# Reading the interface of a minibinder for a DUF1834 protein

We start with a 63-residue, three-helix minibinder set against a DUF1834 family protein from a Deltaproteobacteria bacterium.

Target: MNYGFDDYEAAILQALASLNTGTGGYLKTLKGYAGELDEDAALDNFIRGFPGVLVEVSEATYDAATMPFYLEEATVNLLVGSRSYRSEKAARGGSTGAYTILKDLRRLLLGKTLGLEIRPLQLVRQVKMTGLSPRAAKTAIYLAEYRLKNDYIAEEV

Starting design: MFTKKELKAKRKEYKQIFKEIEEISKKFGPGDKNIDLEIKKARKIYLDLLKVYSVKEILEILK

In silico complex, binder last:
């Protein structure tokens, strides 16, 4: 089917909705990425909303395999953050720490179609973000990269 | 030529294929080769409709 990146972002946010505090979960922030890493003030706002997850569809590639189908491979980035007033180690551990968030993301996303006519999501990598700012002290911030594959169909016009 | 009833049946079959893909992924993993077989079925539905309809019409039929 033909989807926009906003359709993918919305489906991912909906698949994670049970983790939000508004639905009985533990995430204070669950939304689309809005440039929180671009400057210190935006990063401070993100940290204040920890534990949190931000979602972005950052790119797609298109491989012409069988007419009229392209294999669309979209990169889904999830920015995962947690904090502790004690230490960075305490921020990544515990019941709402970054390791728990990463595990819950896998449970809800990995191998799922998210209610779309797509192939099941794959996990590409999980990597710790370092060197962001002194403001990130006593935090744990991770990037989780998922792959979304879809038969994209060339349109006339 | 397809009737309205036949188009509704094609849409239902298309949707069911992706439900089956999720069940295969759950039981056997997202890399299981039976997912590829189901994708081929979905492509066949699309290609059958393409004999009569435009791409824009098919996207609306299967939506």
């Amino acid at each position: 089917m033909n989807y926009g990146f906003d359709d993918y972002e919305a489906a991912i946010l909906q698949a994670l909705a049970s983790l939000n505090t508004g639905t009985g979960g533990y995430l204070k922030t669950l939304k689309g990425y809005a440039g929180e890493l671009d400057e210190d003030a935006a990063l401070d706002n993100f940290i204040r909303g920890f534990p949190g997850v931000l979602v972005e569809v950052s790119e797609a590639t298109y491989d012409a395999a069988t007419m009229p189908f392209y294999l669309e491979e979209a990169t889904v980035n999830l920015l995962v953050g947690s904090r502790s007033y004690r230490s960075e180690k305490a921020a990544r551990g515990g019941s709402t720490g970054a390791y728990t968030i990463l595990k819950d993301l896998r449970r809800l996303l990995l191998g799922k179609t998210l209610g779309l006519e797509i192939r099941p999501l794959q996990l590409v990598r999980q990597v710790k973000m370092t060197g962001l700012s002194p403001r990130a002290a006593k935090t744990a911030i991770y990037l989780a990269e998922y792959r979304l594959k879809n038969d994209y169909i060339a349109e006339e016009v | 030529m397809f009737t309205k009833k036949e188009l509704k049946a094609k849409r239902k079959e298309y949707k069911q294929i992706f439900k089956e893909i999720e069940e295969i992924s759950k039981k056997f993993g997202p890399g299981d080769k039976n997912i590829d077989l189901e994708i081929k079925k979905a492509r066949k539905i699309y290609l059958d409709l393409l004999k009569v309809y435009s791409v824009k019409e098919i996207l609306e039929i299967l939506k």

Helix 1 and the following loop lie along the target's loop residues G111 to P120. Helix 2 runs from target P120 and R119 toward D151, F69 and P68, while helix 3 meets the target's two ends. All structures and outcomes here are a model's predictions, plausible but unverified by experiment.

Edits always name binder residues. Each variant is built on the current lead, initially the starting design.

## F18N, Y46V and L50M

Would these edits hurt how the binder sticks to the target?

Result: Yes, they are predicted to hurt badly. In the lead, F18 rests against target E117 and I118, while Y46 and L50 in helix 2 share target P68. The variant has no reliable placement. Losing two aromatic rings may remove too much contact surface, but we cannot single out an edit.

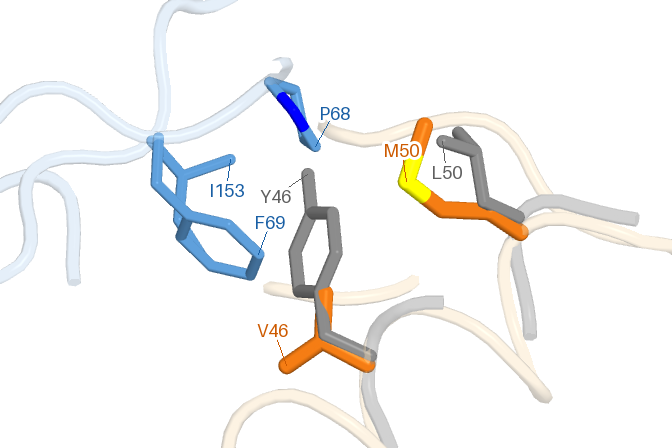
Y46V and L50M near target P68, F69 and I153, with old side chains gray, new ones orange and target residues blue. In every panel, a dashed line is a polar contact in that particular model; the description keeps to bonds found in a majority of the models.

## F18K

Is the F18K variant a stronger or weaker binder than the current lead?

Result: Much weaker, the model predicts. This edit alone leaves the binding position uncertain. Lysine might seem a good partner for acidic target E117, but a flexible, charged chain probably cannot replace a broad ring lying against E117 and I118.

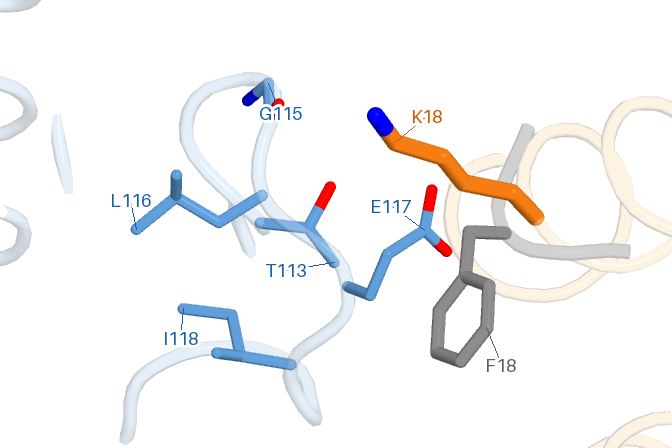
F18K beside target T113 and G115 to I118.

## K15E, E22D and I35V

Imagine a binder differing from the current lead only by these edits. How would its affinity compare?

Result: Predicted affinity is far lower, and no clear binding arrangement emerges. K15E puts an acid where lysine paired with target E117. The other edits shorten side chains that reached the backbone of target T113 (E22) and the ring of target P120 (I35). Repulsion and lost reach could both contribute.

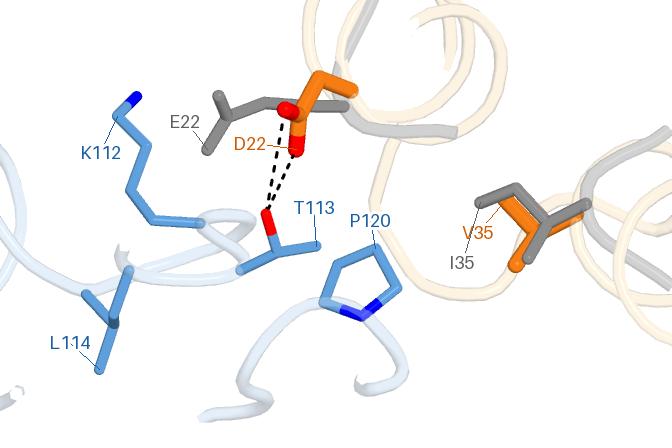
E22D and I35V near target K112, T113, L114 and P120.

## S25P, L59I and L62I

Tighter or looser binding after these edits?

Result: Far looser, by prediction, with no dependable pose. S25 hydrogen-bonds to the backbone of target G111; proline cannot donate that bond and tends to disrupt helices. Both leucines touch target M1 from helix 3, where isoleucine's earlier branching could also alter the fit.

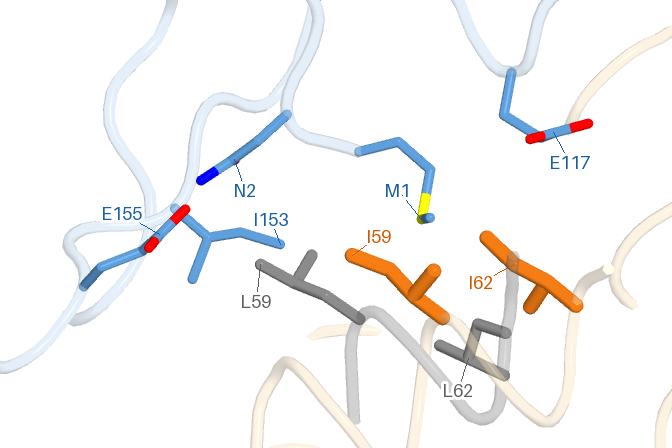
L59I and L62I, laid onto the earlier design's pose, near target M1, N2, E117, I153 and E155.

## L50K

Can the L50K variant out-bind the current lead?

Result: Yes, it is predicted to. In helix 2, leucine's contact with target P68 gives way to a salt bridge between lysine and target E156. Binder L47 now touches P68, and R43 reaches target T66. A long, positive side chain seems to suit this spot near the target's acidic tail. L50K is carried forward.

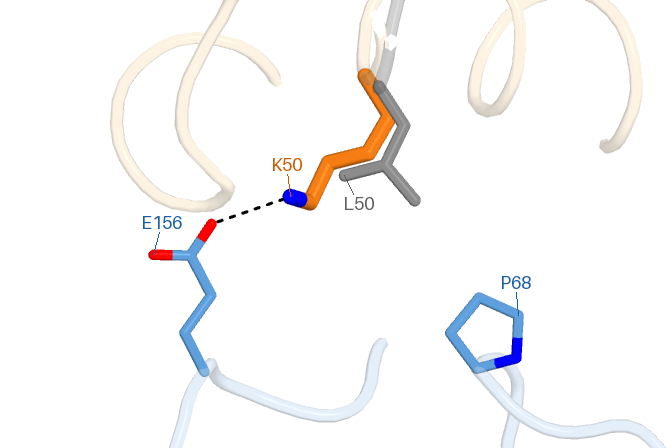
L50K with target P68 and E156.

## Y14L, K15R and G31D

Should this combination be avoided?

Result: Not necessarily; it is predicted to be neutral. In helix 1, L14 gives up tyrosine's contact with target M1 and only grazes E117, and R15 loses lysine's salt bridge to E117. In the loop, D31 skims target Q122, as glycine did.

Elsewhere, binder P30 leaves target G111 and K50 loses its salt bridge. However, Y46 picks up target M1 and E117, and E22 settles against target T113. Gains may offset losses, and the lead stays.

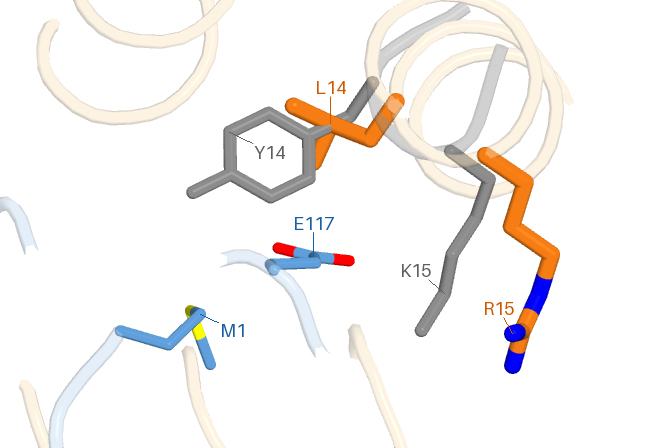
Y14L and K15R with target M1 and E117.

## G31D, R43N and Y46S

Would these edits hurt the binder's hold on the target?

Result: No, they should help, according to the model. This time D31 hydrogen-bonds to target Q122. In helix 2, R43 formed a salt bridge with target D151 but sat near positive target R119. Neutral N43 hydrogen-bonds to D151 and still touches target F69, plausibly relieving repulsion. Small S46 keeps F69 but lets go of target I153.

All three edits enter the lead and share the credit.

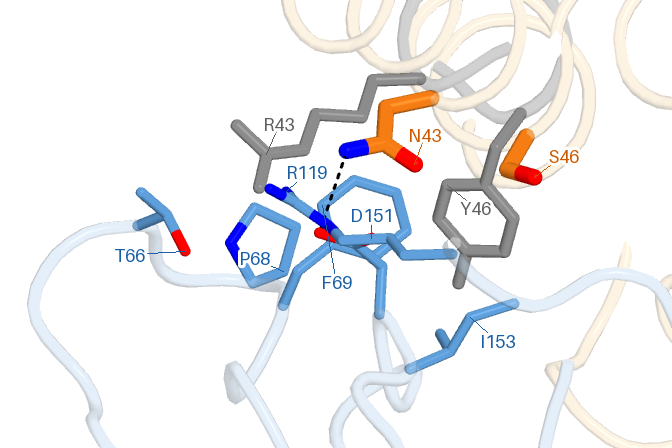
R43N and Y46S among target T66, P68, F69, R119, D151 and I153.

## Y14R, V52K and L62Y

Is this variant a stronger or weaker binder than the current lead?

Result: Stronger, in the prediction. R14 gives up tyrosine's contact with target M1 and forms a salt bridge with target E117. Binder R11 also pairs with E117 as K15 withdraws. Y62 keeps leucine's contact with target M1, although L59 loses its own. Position 52 stays clear of the target before and after.

Arginines around an acid offer a plausible explanation, though no edit is isolated. All three are kept.

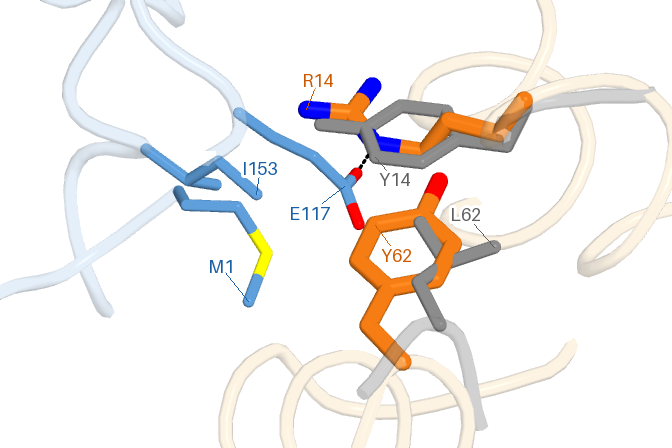
Y14R and L62Y near target M1, E117 and I153.

## F2L, E22M and P30I

Imagine changing only these three residues in the current lead. How would affinity compare?

Result: It is expected to be much lower, and the model cannot settle on a pose. Methionine cannot reproduce E22's hydrogen bonds to target T113. Replacing P30 may loosen the loop resting on target G111 and Q122. F2 has no lasting target contact, so contacts say little about its edit.

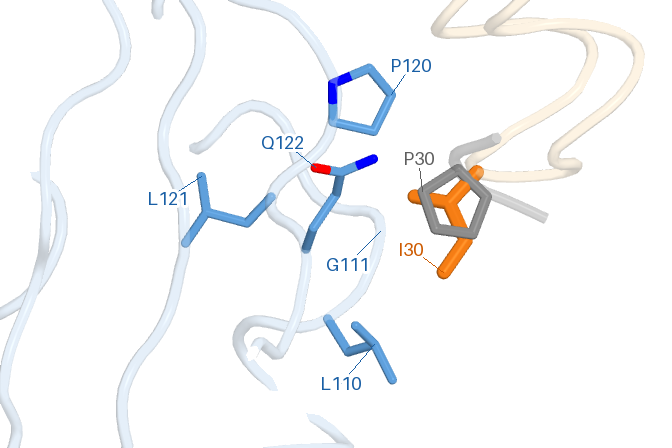
P30I near target L110, G111, P120, L121 and Q122.

## R14V, F18L and E22Q

Tighter or looser binding after these helix 1 edits?

Result: Much looser, as modelled, with the placement in doubt. Valine cannot pair with target E117, leucine offers target I118 a smaller surface than phenylalanine, and glutamine removes the charge facing target T113. Even modest substitutions may add up along one helix face.

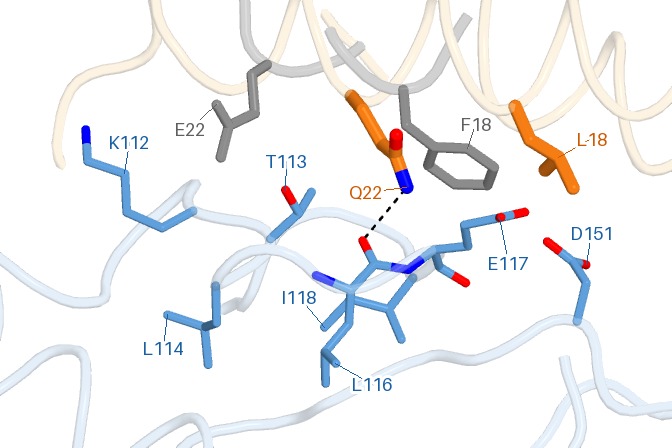
E22Q and F18L near target K112 to L114, L116 to I118 and D151.

## R14H, F18Y and S25R

Can this variant out-bind the current lead?

Result: No, it is predicted to fall far short and has no convincing pose. Histidine, shorter and mostly uncharged, is a poor salt-bridge partner for target E117. Tyrosine adds a hydroxyl to the ring lying on target I118, and arginine may crowd serine's place beside target G111 and P120.

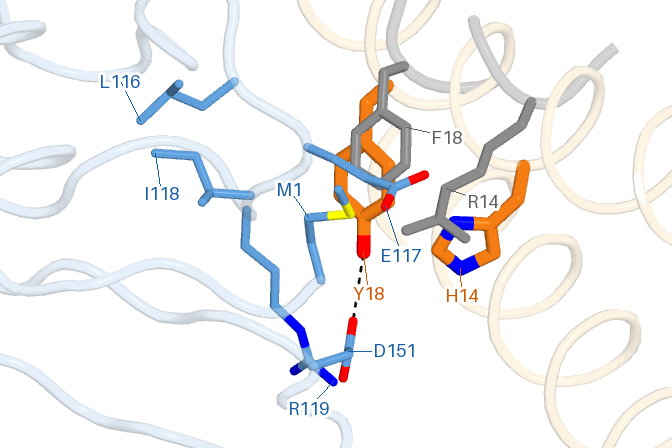
F18Y and R14H near target M1, L116 to R119 and D151.

## S25Y, I39R and Y62I

Should these edits be avoided?

Result: As a set, yes; predicted binding drops sharply and no trustworthy pose remains. Tyrosine brings bulk to serine's spot by target G111. I39 in helix 2 lies against target R119, so arginine there could repel it. Y62I removes the ring touching target M1.

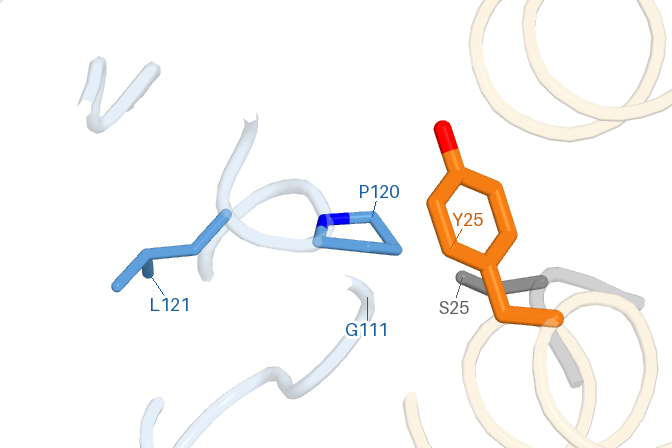
S25Y with target G111, P120 and L121.

## S25P

Would S25P alone hurt how the binder sticks?

Result: Yes, it is predicted to hurt severely, leaving the pose unresolved. The earlier edits at 59 and 62 are therefore not needed for a large loss. The cause could be the missing hydrogen bond to target G111, distortion of helix 1 near target P120, or both.

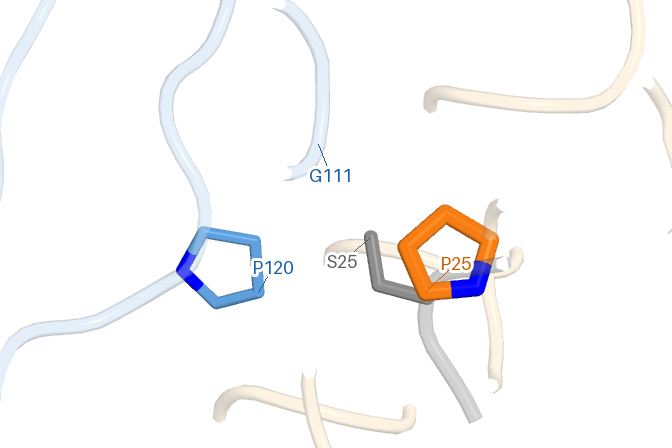
S25P with target G111 and P120.

## F18L, E22Y and S46I

Is this variant stronger or weaker than the current lead?

Result: It is predicted to bind far more weakly, in no well-defined position. The F18 ring on target E117 and I118 goes again, and tyrosine replaces the carboxylate bonded to target T113. S46I adds bulk beside target F69, but the starting design accommodates tyrosine there, so size alone is a doubtful explanation.

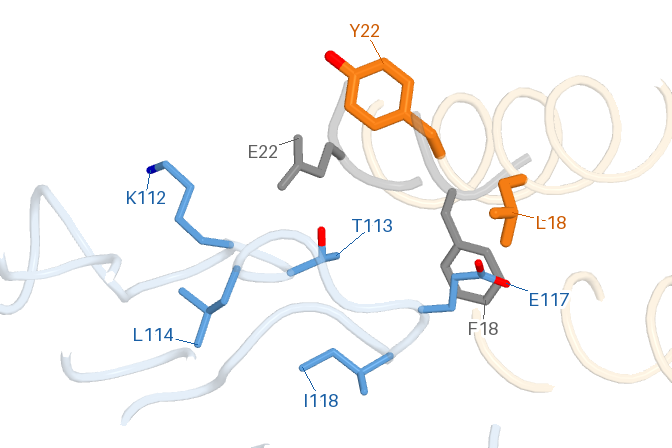
E22Y and F18L, laid onto the earlier design's pose, near target K112 to L114, E117 and I118.

## F18P, E22K and L47K

Imagine the current lead with just these edits. Where would its affinity stand?

Result: Far lower, by prediction, with no credible placement. Proline removes the ring and may kink helix 1. K22 cannot accept hydrogen bonds from target T113 as glutamate can, and K47 brings charge to leucine's nonpolar contact with target P68 and F69.

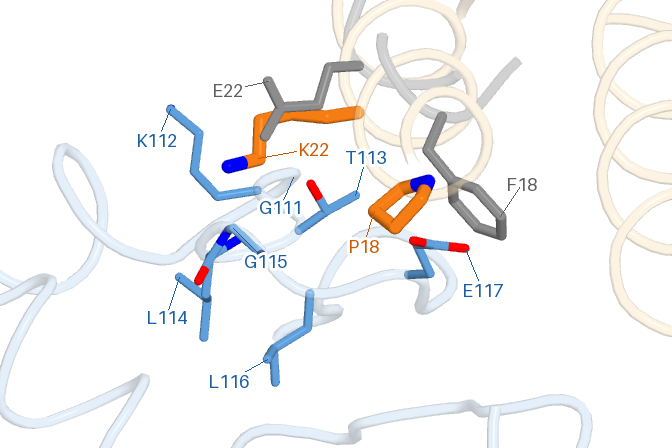
E22K and F18P, laid onto the earlier design's pose, along target G111 to E117.

## R11Y, E22A and I35E

Tighter or looser binding after these edits?

Result: Much looser is the prediction, and the pose is uncertain. Tyrosine cannot keep R11's salt bridge to target E117, alanine's side chain cannot hydrogen-bond to target T113, and glutamate replaces a nonpolar partner of target P120. Any of these losses might matter.

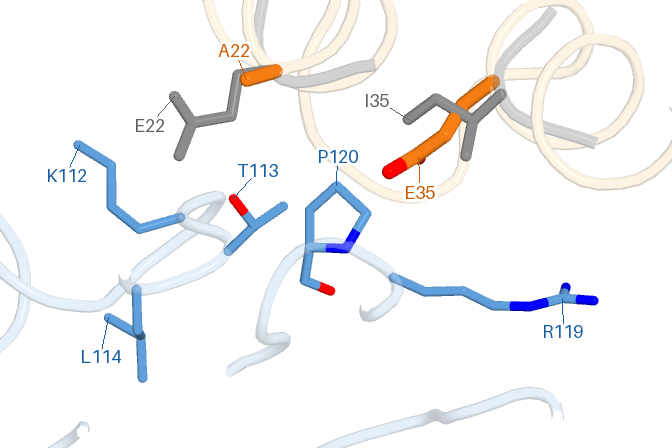
E22A and I35E, laid onto the earlier design's pose, near target K112 to L114, R119 and P120.

## E22R, D36E and S46M

Can this variant out-bind the current lead?

Result: No, its computed binding falls well short, without a settled pose. E22R reverses the charge facing target T113. D36E keeps the charge that pairs with target R119 but lengthens the side chain, and S46M removes a hydroxyl beside target F69. The reversal is a natural suspect, though untested alone.

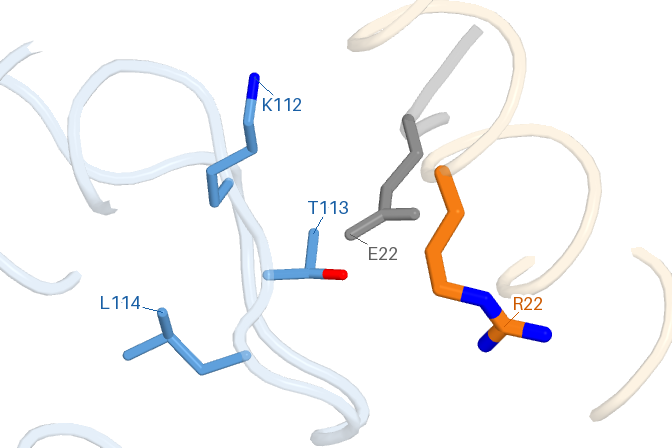
E22R with target K112, T113 and L114.

## What this target wants from a binder

The best design combines Y14R, G31D, R43N, Y46S, L50K, V52K and L62Y. It is predicted to bind far better than the start, with a confidently modelled interface.

Final design: MFTKKELKAKRKERKQIFKEIEEISKKFGPDDKNIDLEIKKANKISLDLKKKYSVKEILEIYK

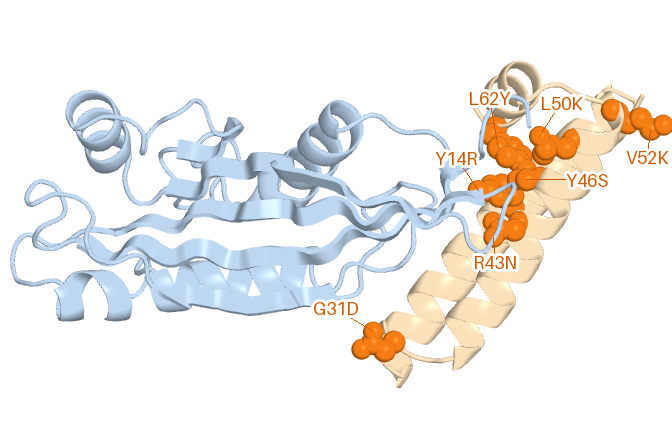
The final complex, with the target pale blue, the binder pale orange and side chains that differ from the start as orange spheres.

Along helix 1, the predictions favor positive R11 and R14 at target E117, phenylalanine at 18 against target E117 and I118, and small, hydrogen-bonding S25 at target G111. They also favor keeping E22 at target T113: every variant replacing it fares far worse, though always with other edits present.

Further along, the favored design sets nonpolar I21 and I35 on target P120, P30 and D31 at target Q122, and acidic D36 with nonpolar I39 at target R119. Neutral, polar N43 meets target D151, while S46 and L47 cover target F69. Lysine at 50 is the only edit shown to help alone, although it finally rests on target P68 without its earlier salt bridge. In helix 3, V55, L59 and Y62 provide largely nonpolar contact with the target's ends.

The predictions argue most directly against F18K and S25P. More tentatively, they discourage other replacements at 18, 22 and 25, and placing like charges opposite target E117 or R119.